# A minibinder for a Dyella peptidase A2 domain-containing protein

The target is a peptidase A2 domain-containing protein from Dyella.

Target sequence: MDYTSAITELLSQHGFRRFTMSHTIAGHLRLVGHLDGRRADIVLDTGAASTVVDLSYCRSEGIAVRDTGKLGFGGVEGRTPHLYALDDVRLTLDGLPIRSDGICVIDLIHINQKLMSRGADPIHAILGADVLRHHQAVIDYATQALFLKEEPA

Starting binder: DDEDESIDERLKTIMAKLADAFGDYPEVFEQIENMSEEDKEELLDAAEADDPFSILDIMLRLLRSQ

A model of the two together, with the target as the first chain:
């Protein structure tokens, strides 16, 4: 058994699920998830303190967002932008429910414009450090795998 | 008006880079002004590197501190 297969077997024995990721042309690790059954293209960002979903994606998919009353980003000129959040929406990766500290909703249009200018597809969500900590994540660059513990801490 | 021009110039630079990366953010100006000098410098470095994910990461920290 090579060491990558040994790592997979060991983590599986300790209650981890394995998710295959892909590299984008822009160099980010991506995976597919679902928000209440709606497909979401997700980028892994170990530096993001919060998990984020794109506001335009929520609007286009009919996903209800809650106005937190706090200041946000990307508002219409002349209006104060609000930070939104998701209520009663479950993020899943291949059926595994994902625990976060709460999902922030902001407009990712400018990030997506830069990704597209570099030849990458737009994204719907960013999986942040909150999820990675809860699920004791292991990132295996040799096989482009994300391992998440099924029962979060 | 001409008071504290050094601070004003740093804030203008940060706001210009945020507008380039995330659109116009005049409503977050006070939050950025209240950041530590270390955090402001990190934000400026990320903006000058034209790294939208680093900028987002810093802005997410700002939002969580509200």
């Amino acid at each position: 058994m090579d060491y990558t297969s040994a790592i997979t077997e060991l983590l599986s024995q300790h209650g981890f699920r394995r998710f295959t990721m892909s590299h984008t042309i822009a160099g980010h690790l991506r995976l597919v998830g679902h928000l209440d059954g709606r497909r979401a293209d997700i980028v892994l960002d170990t530096g993001a303190a919060s998990t984020v979903v794109d506001l335009s994606y929520c609007r286009s998919e009919g996903i209800a967002v809650r106005d937190t009353g706090k200041l946000g980003f990307g508002g219409v000129e002349g209006r104060t932008p609000h930070l939104y959040a998701l209520d009663d929406v479950r993020l899943t990766l291949d059926g595994l429910p994902i625990r976060s500290d709460g999902i922030c909703v902001i407009d990712l249009i400018h990030i997506n414009q830069k990704l597209m200018s570099r030849g990458a597809d737009p994204i719907h969500a960013i999986l942040g450090a909150d999820v990675l900590r809860h699920h004791q994540a292991v990132i295996d660059y040799a096989t482009q795998a994300l391992f998440l513990k099924e029962e979060p801490a | 008006d001409d008071e504290d021009e050094s601070i004003d110039e740093r804030l203008k630079t940060i706001m210009a880079k945020l507008a380039d990366a995330f659109g116009d953010y005049p409503e977050v100006f006070e939050q950025i002004e209240n950041m530590s000098e270390e955090d402001k410098e990190e934000l400026l470095d990320a903006a000058e590197a034209d790294d939208p994910f680093s900028i987002l990461d810093i802005m997410l920290r700002l939002l969580r501190s509200q």

All structures here are computed, and the effect of each edit is inferred from those predictions rather than measured.

## 1. A21E, F53L, D57A

The mutant carrying A21E, F53L and D57A scores below the starting design, which remains the current lead. Glu21, in the binder's first helix, gains a salt bridge to the target's Lys114, and Ala57, in the fourth, removes a negative charge beside target Asp45. However, neighboring Leu53 loses the phenylalanine's contacts with target Ile111, Leu115 and Ile123. Lost packing may outweigh the improved electrostatics, but the effects cannot be separated.

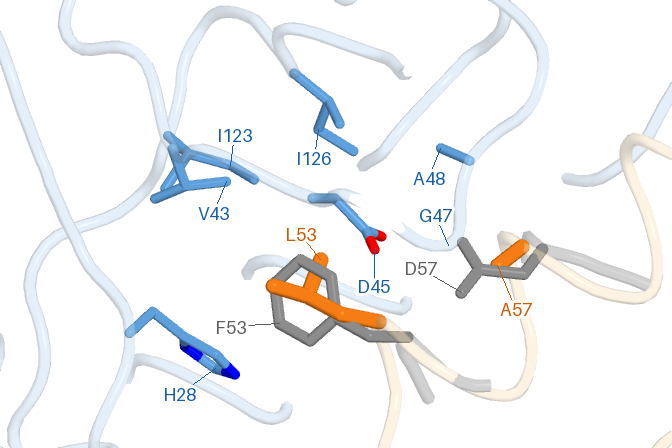
F53L and D57A near target His28, Val43, Asp45 and Ile126, with old side chains gray, new ones orange and target residues blue. Dashes in these pictures mark polar contacts in a single prediction; the text follows the consensus of the predictions, so the two can differ.

## 2. V28T

V28T ranks about level with the current lead and is not kept. In the binder's second helix, valine and the similarly shaped threonine both merely graze the target loop around Phe73, so the added hydroxyl probably has little to engage.

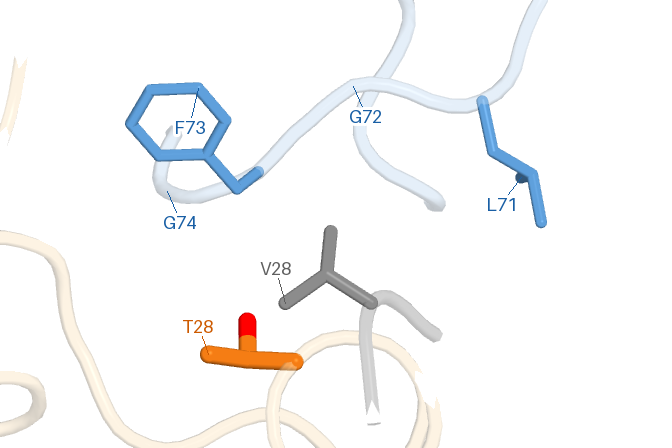
V28T beside target Leu71, Gly72, Phe73 and Gly74.

## 3. G23Q, L56M

With G23Q and L56M, the binder is predicted to bind more weakly. Met56, in helix 4, extends the leucine's contact with target Ile111 to Val52, Phe73, Ile106 and Ile126. In the loop after helix 1, however, Gln23 loses the glycine's backbone hydrogen bond to target His110. That turn may need glycine's flexibility, though either edit could be responsible.

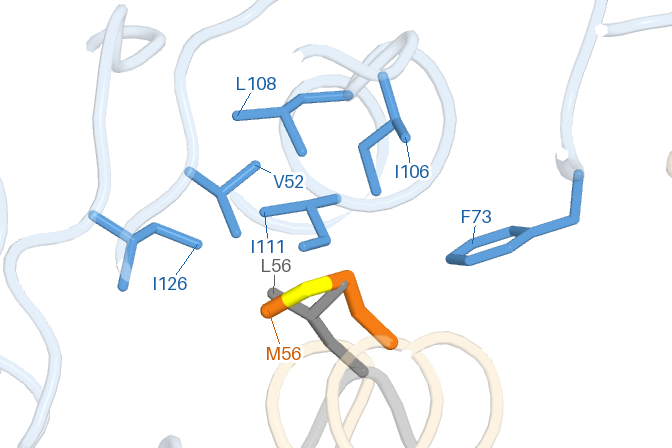
L56M among target Val52, Phe73, Ile106, Ile111 and Ile126.

## 4. F22Y, L60T

Together, F22Y and L60T are expected to enhance affinity, and this mutant becomes the current lead. At the end of helix 1, Tyr22 lies against target Phe73, Gly74 and His110, whereas phenylalanine touched Ile111 and made a backbone hydrogen bond to His110. In helix 4, Thr60 exchanges the leucine's partners, target Ala48 and Val52, for Cys104 and Ile106. The binder appears to settle differently, and neither edit can be credited alone.

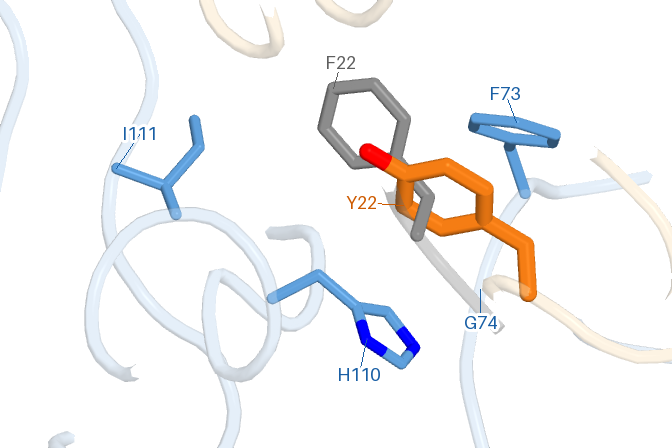
F22Y near target Phe73, Gly74, His110 and Ile111.

## 5. Y25E

Y25E ranks lower than the current lead. Tyr25, in the loop after helix 1, hydrogen-bonds to the backbone of target Val76, Glu77 and Arg79 and rests against Arg79, Thr80 and Pro81. Glutamate manages only a bond to the Thr80 backbone and contact with Pro81. It offers no flat ring and cannot donate hydrogen bonds to backbone carbonyls, which may explain the decline.

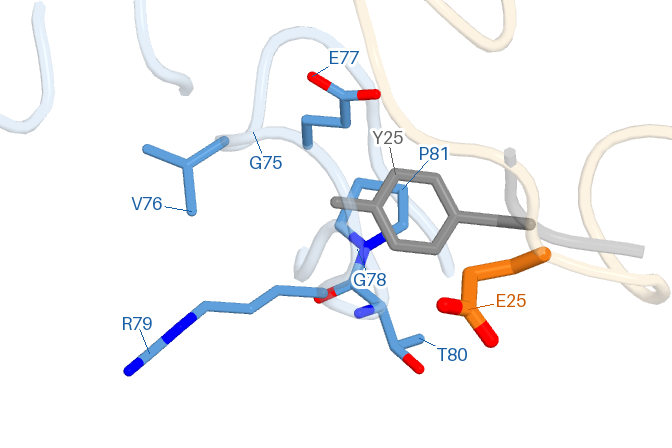
Y25E along the target loop from Gly75 to Pro81.

## 6. A21E, F53L, L63A

Combining A21E, F53L and L63A gives a mutant that scores above the current lead and replaces it. Glu21 again pairs with target Lys114, while Leu53 retains only His28 of the phenylalanine's partners. Ala63, late in helix 4, leaves target Leu71, Gly72 and Phe73 for Leu83. The first two edits also occur in the lower-ranked mutant 1, so the difference may lie in Ala63, the retained Asp57 or the background of Tyr22 and Thr60.

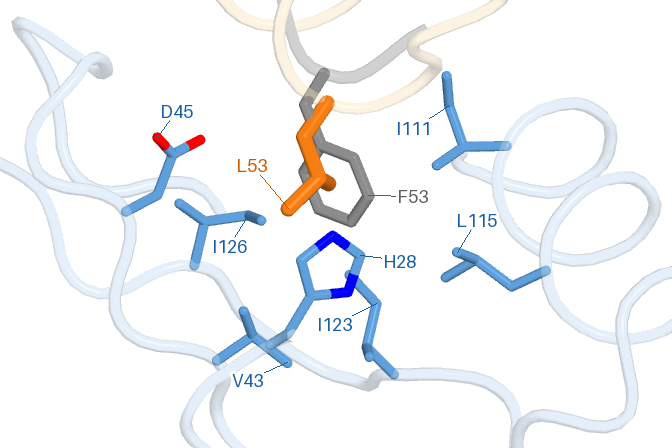
F53L near target His28, Ile111, Leu115, Ile123 and Ile126.

## 7. A63S

A63S is predicted to bind far more weakly. Serine keeps the alanine's contact with target Leu83 and adds a hydrogen bond to the backbone of Leu71. That bond may not repay the cost of taking a hydroxyl out of water and placing it against a hydrophobic surface.

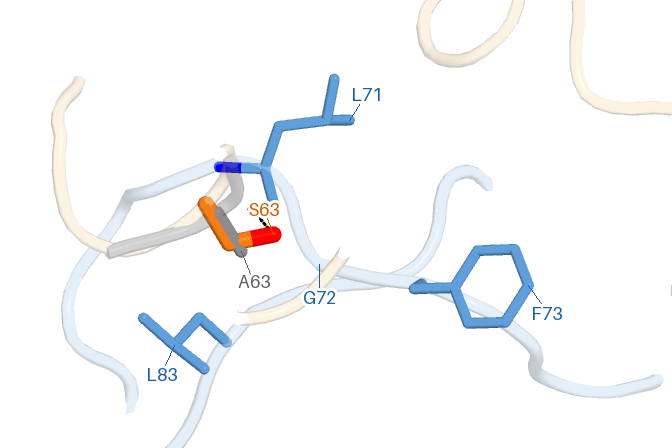
A63S beside target Leu71, Gly72, Phe73 and Leu83.

## 8. R64K

The conservative edit R64K ranks higher and is carried forward. Near the end of helix 4, lysine preserves the arginine's hydrogen bond to target Ser50 and its contact with Cys104, and adds a backbone hydrogen bond to target Lys70. Its slimmer tip may let the helix sit more comfortably while keeping the positive charge.

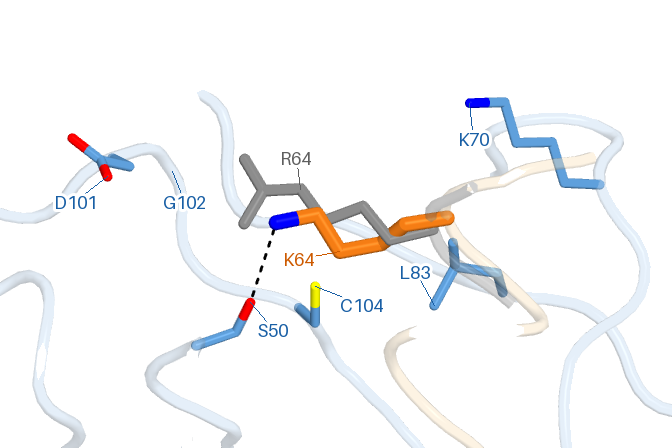
R64K near target Ser50, Lys70, Asp101 and Cys104.

## 9. A63Y

A63Y is expected to reduce affinity sharply. Tyrosine still touches target Leu83, reaches Gly72 and Ile106, and hydrogen-bonds to the Phe73 backbone. Elsewhere, binder Tyr22 loses target Lys114 and binder Tyr25 loses Phe73. The large ring may wedge the interface out of register, so that local gains cost contacts farther away.

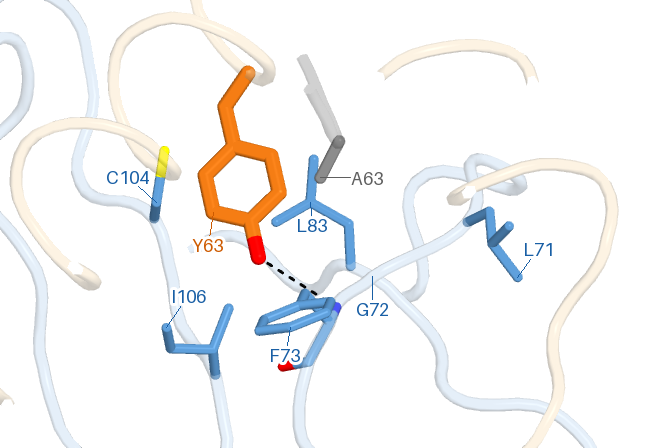
A63Y among target Gly72, Phe73, Leu83 and Ile106.

## 10. Y25E

Tried in this newer background, Y25E scores below the current lead. The tyrosine here lies along target Phe73, Gly74, Gly75, Glu77 and Pro81 and hydrogen-bonds to His110 and the Gly75 backbone. Glutamate reaches only Gly78 and Pro81, and binder Glu27 loses its hold on target Thr80. Again, the ring seems to help secure this target loop.

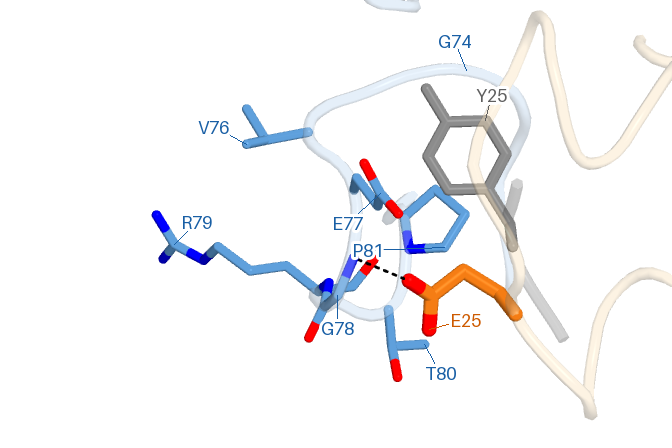
Y25E near target Gly74, Glu77, Gly78 and Pro81.

## 11. A19S, E21V, K64M

The mutant with A19S, E21V and K64M ranks far lower. Position 19, in helix 1, has little target contact as either alanine or serine. Val21 gives up the salt bridge to target Lys114, and Met64 keeps target Cys104 but loses the hydrogen bonds to Ser50 and Lys70. Removing polar anchors at two separate sites plausibly explains the drop, though their shares are unknown.

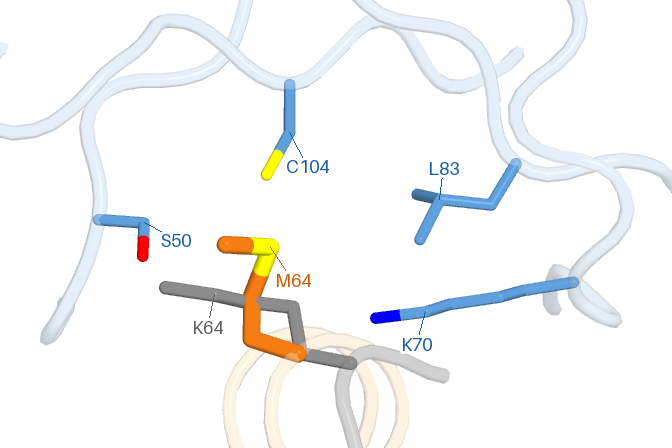
K64M beside target Ser50, Lys70, Leu83 and Cys104.

## 12. D24N, L56V, M59W

Weaker binding is predicted for D24N, L56V and M59W together. In the binder's loop, Asn24 loses the aspartate's backbone hydrogen bond to target Glu77. In helix 4, Val56 adds target Val52 and Ile126 to Leu108 and Ile111, while Trp59 rests on Phe73 as methionine did. These contacts do not clearly explain the result.

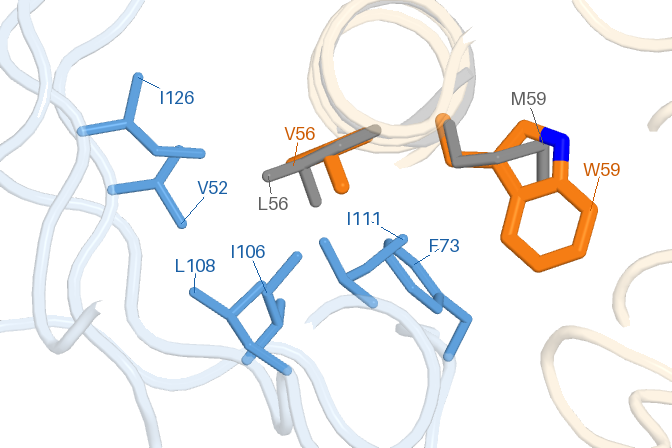
L56V and M59W near target Val52, Phe73, Leu108, Ile111 and Ile126.

## 13. S54G

S54G leaves the ranking essentially unchanged and is not adopted. Although position 54 belongs to the binder's helix 4, neither residue makes lasting contact with the target.

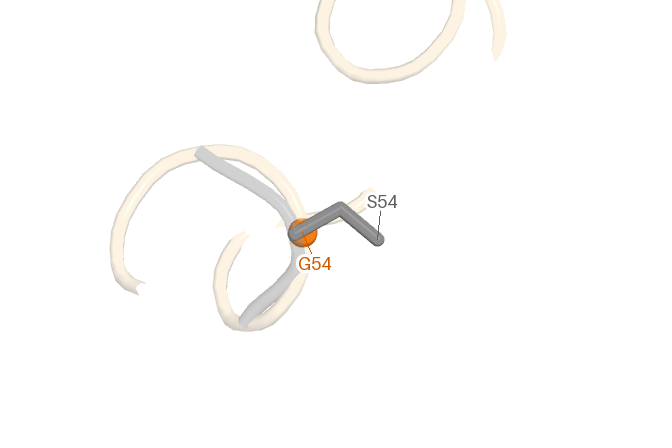
S54G, with no target residue close enough to be drawn.

## 14. G23K, K64E, Q66K

G23K, K64E and Q66K together score far below the current lead. The mutant has no reliable predicted placement, so its contacts cannot be read. The edits replace the loop glycine, reverse the charge facing target Ser50, and put a terminal lysine where glutamine touched target Lys70. Any of these could be disruptive.

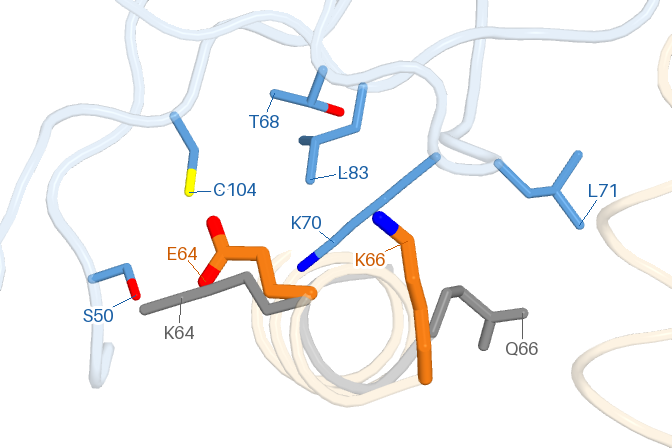
K64E and Q66K near target Ser50, Lys70, Leu71 and Cys104, with the mutant laid onto the earlier design's pose.

## 15. E21Q, Y25K, D57M

A large loss of affinity is expected from E21Q, Y25K and D57M. The binder's position on the target is again uncertain. The edits remove the charge paired with target Lys114, the ring lying along the target's glycine-rich loop, and an aspartate bonded to the backbone of target Ala49. The first two losses echo mutants 5, 10 and 11, but no cause is isolated.

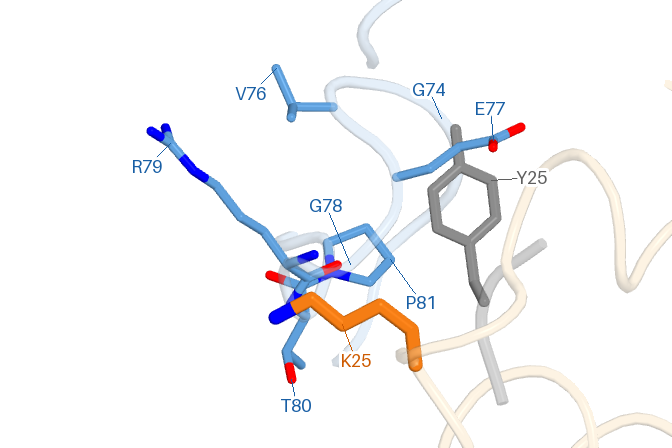
Y25K near target Gly74, Glu77 and Pro81, with the mutant laid onto the earlier design's pose.

## 16. D24V, V28L, D57A

The mutant bearing D24V, V28L and D57A is predicted to bind more tightly and becomes the current lead. Val24 trades a backbone hydrogen bond to target Glu77 for packing against Phe73, and binder Gly23 gains a main-chain hydrogen bond with target Gly74. Leu28 keeps target Leu71 but releases Pro81, while Ala57 keeps Ala48 and loses the bond to Ala49. Shedding two negative charges near target Glu77 and Asp45 may help, although D57A also appears in the lower-ranked mutant 1.

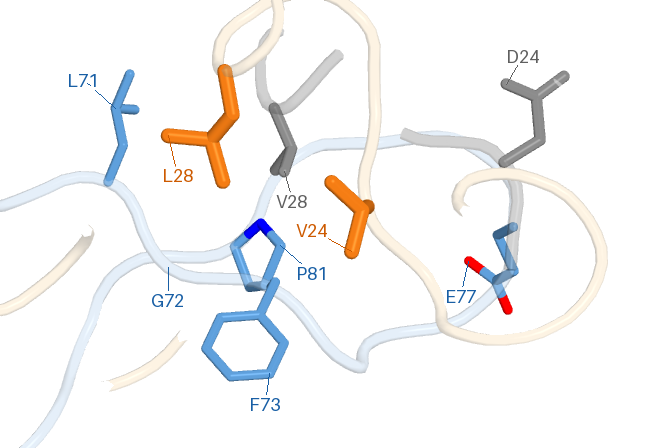
V28L and D24V beside target Leu71, Phe73, Glu77 and Pro81.

## 17. S6D

S6D scores about the same as the current lead and is not retained. This position in the binder's N-terminal loop has no persistent target contact with either side chain.

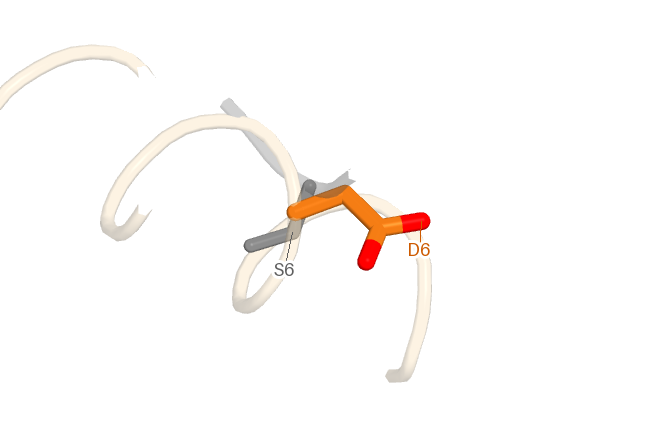
S6D, with no target residue near enough to be shown.

## What the target wants from a binder

Mutant 16 is the best design overall. It ranks far above the start, with a confidently predicted interface, and carries A21E, F22Y, D24V, V28L, F53L, D57A, L60T, L63A and R64K.

Final binder: DDEDESIDERLKTIMAKLADEYGVYPELFEQIENMSEEDKEELLDAAEADDPLSILAIMTRLAKSQ

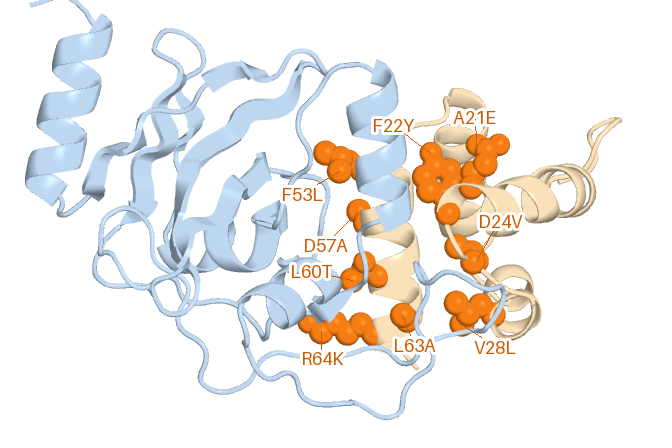
The final complex, with the target pale blue, the binder pale orange and side chains that differ from the start as orange spheres.

The predictions favor a largely hydrophobic center. Binder Tyr22, Pro52, Leu53, Leu56 and Thr60 together cover target Ile106, Leu108, Ile111 and Ile126, while binder Val24, Leu56 and Met59 surround target Phe73. Polar anchors flank this center: binder Glu21 and Asp50 pair with target Lys114, Asp50 also with Arg118, and binder Lys64 bonds to target Ser50 and Lys70. Along the target's glycine-rich loop, the favored binder has glycine at 23 and tyrosine at 25. Many of these choices are tested only in combination, or not at all.

Single edits give the firmest guidance: keep the ring at binder position 25, prefer lysine to arginine at 64, and use a small nonpolar residue at 63. The predictions disfavor glutamate at 25 and, strongly, serine or tyrosine at 63; less certainly, they also disfavor replacing Gly23 or removing the charges of Glu21 and Lys64. Extra contacts at one residue do not guarantee a higher rank, and the edits tried away from the interface change little.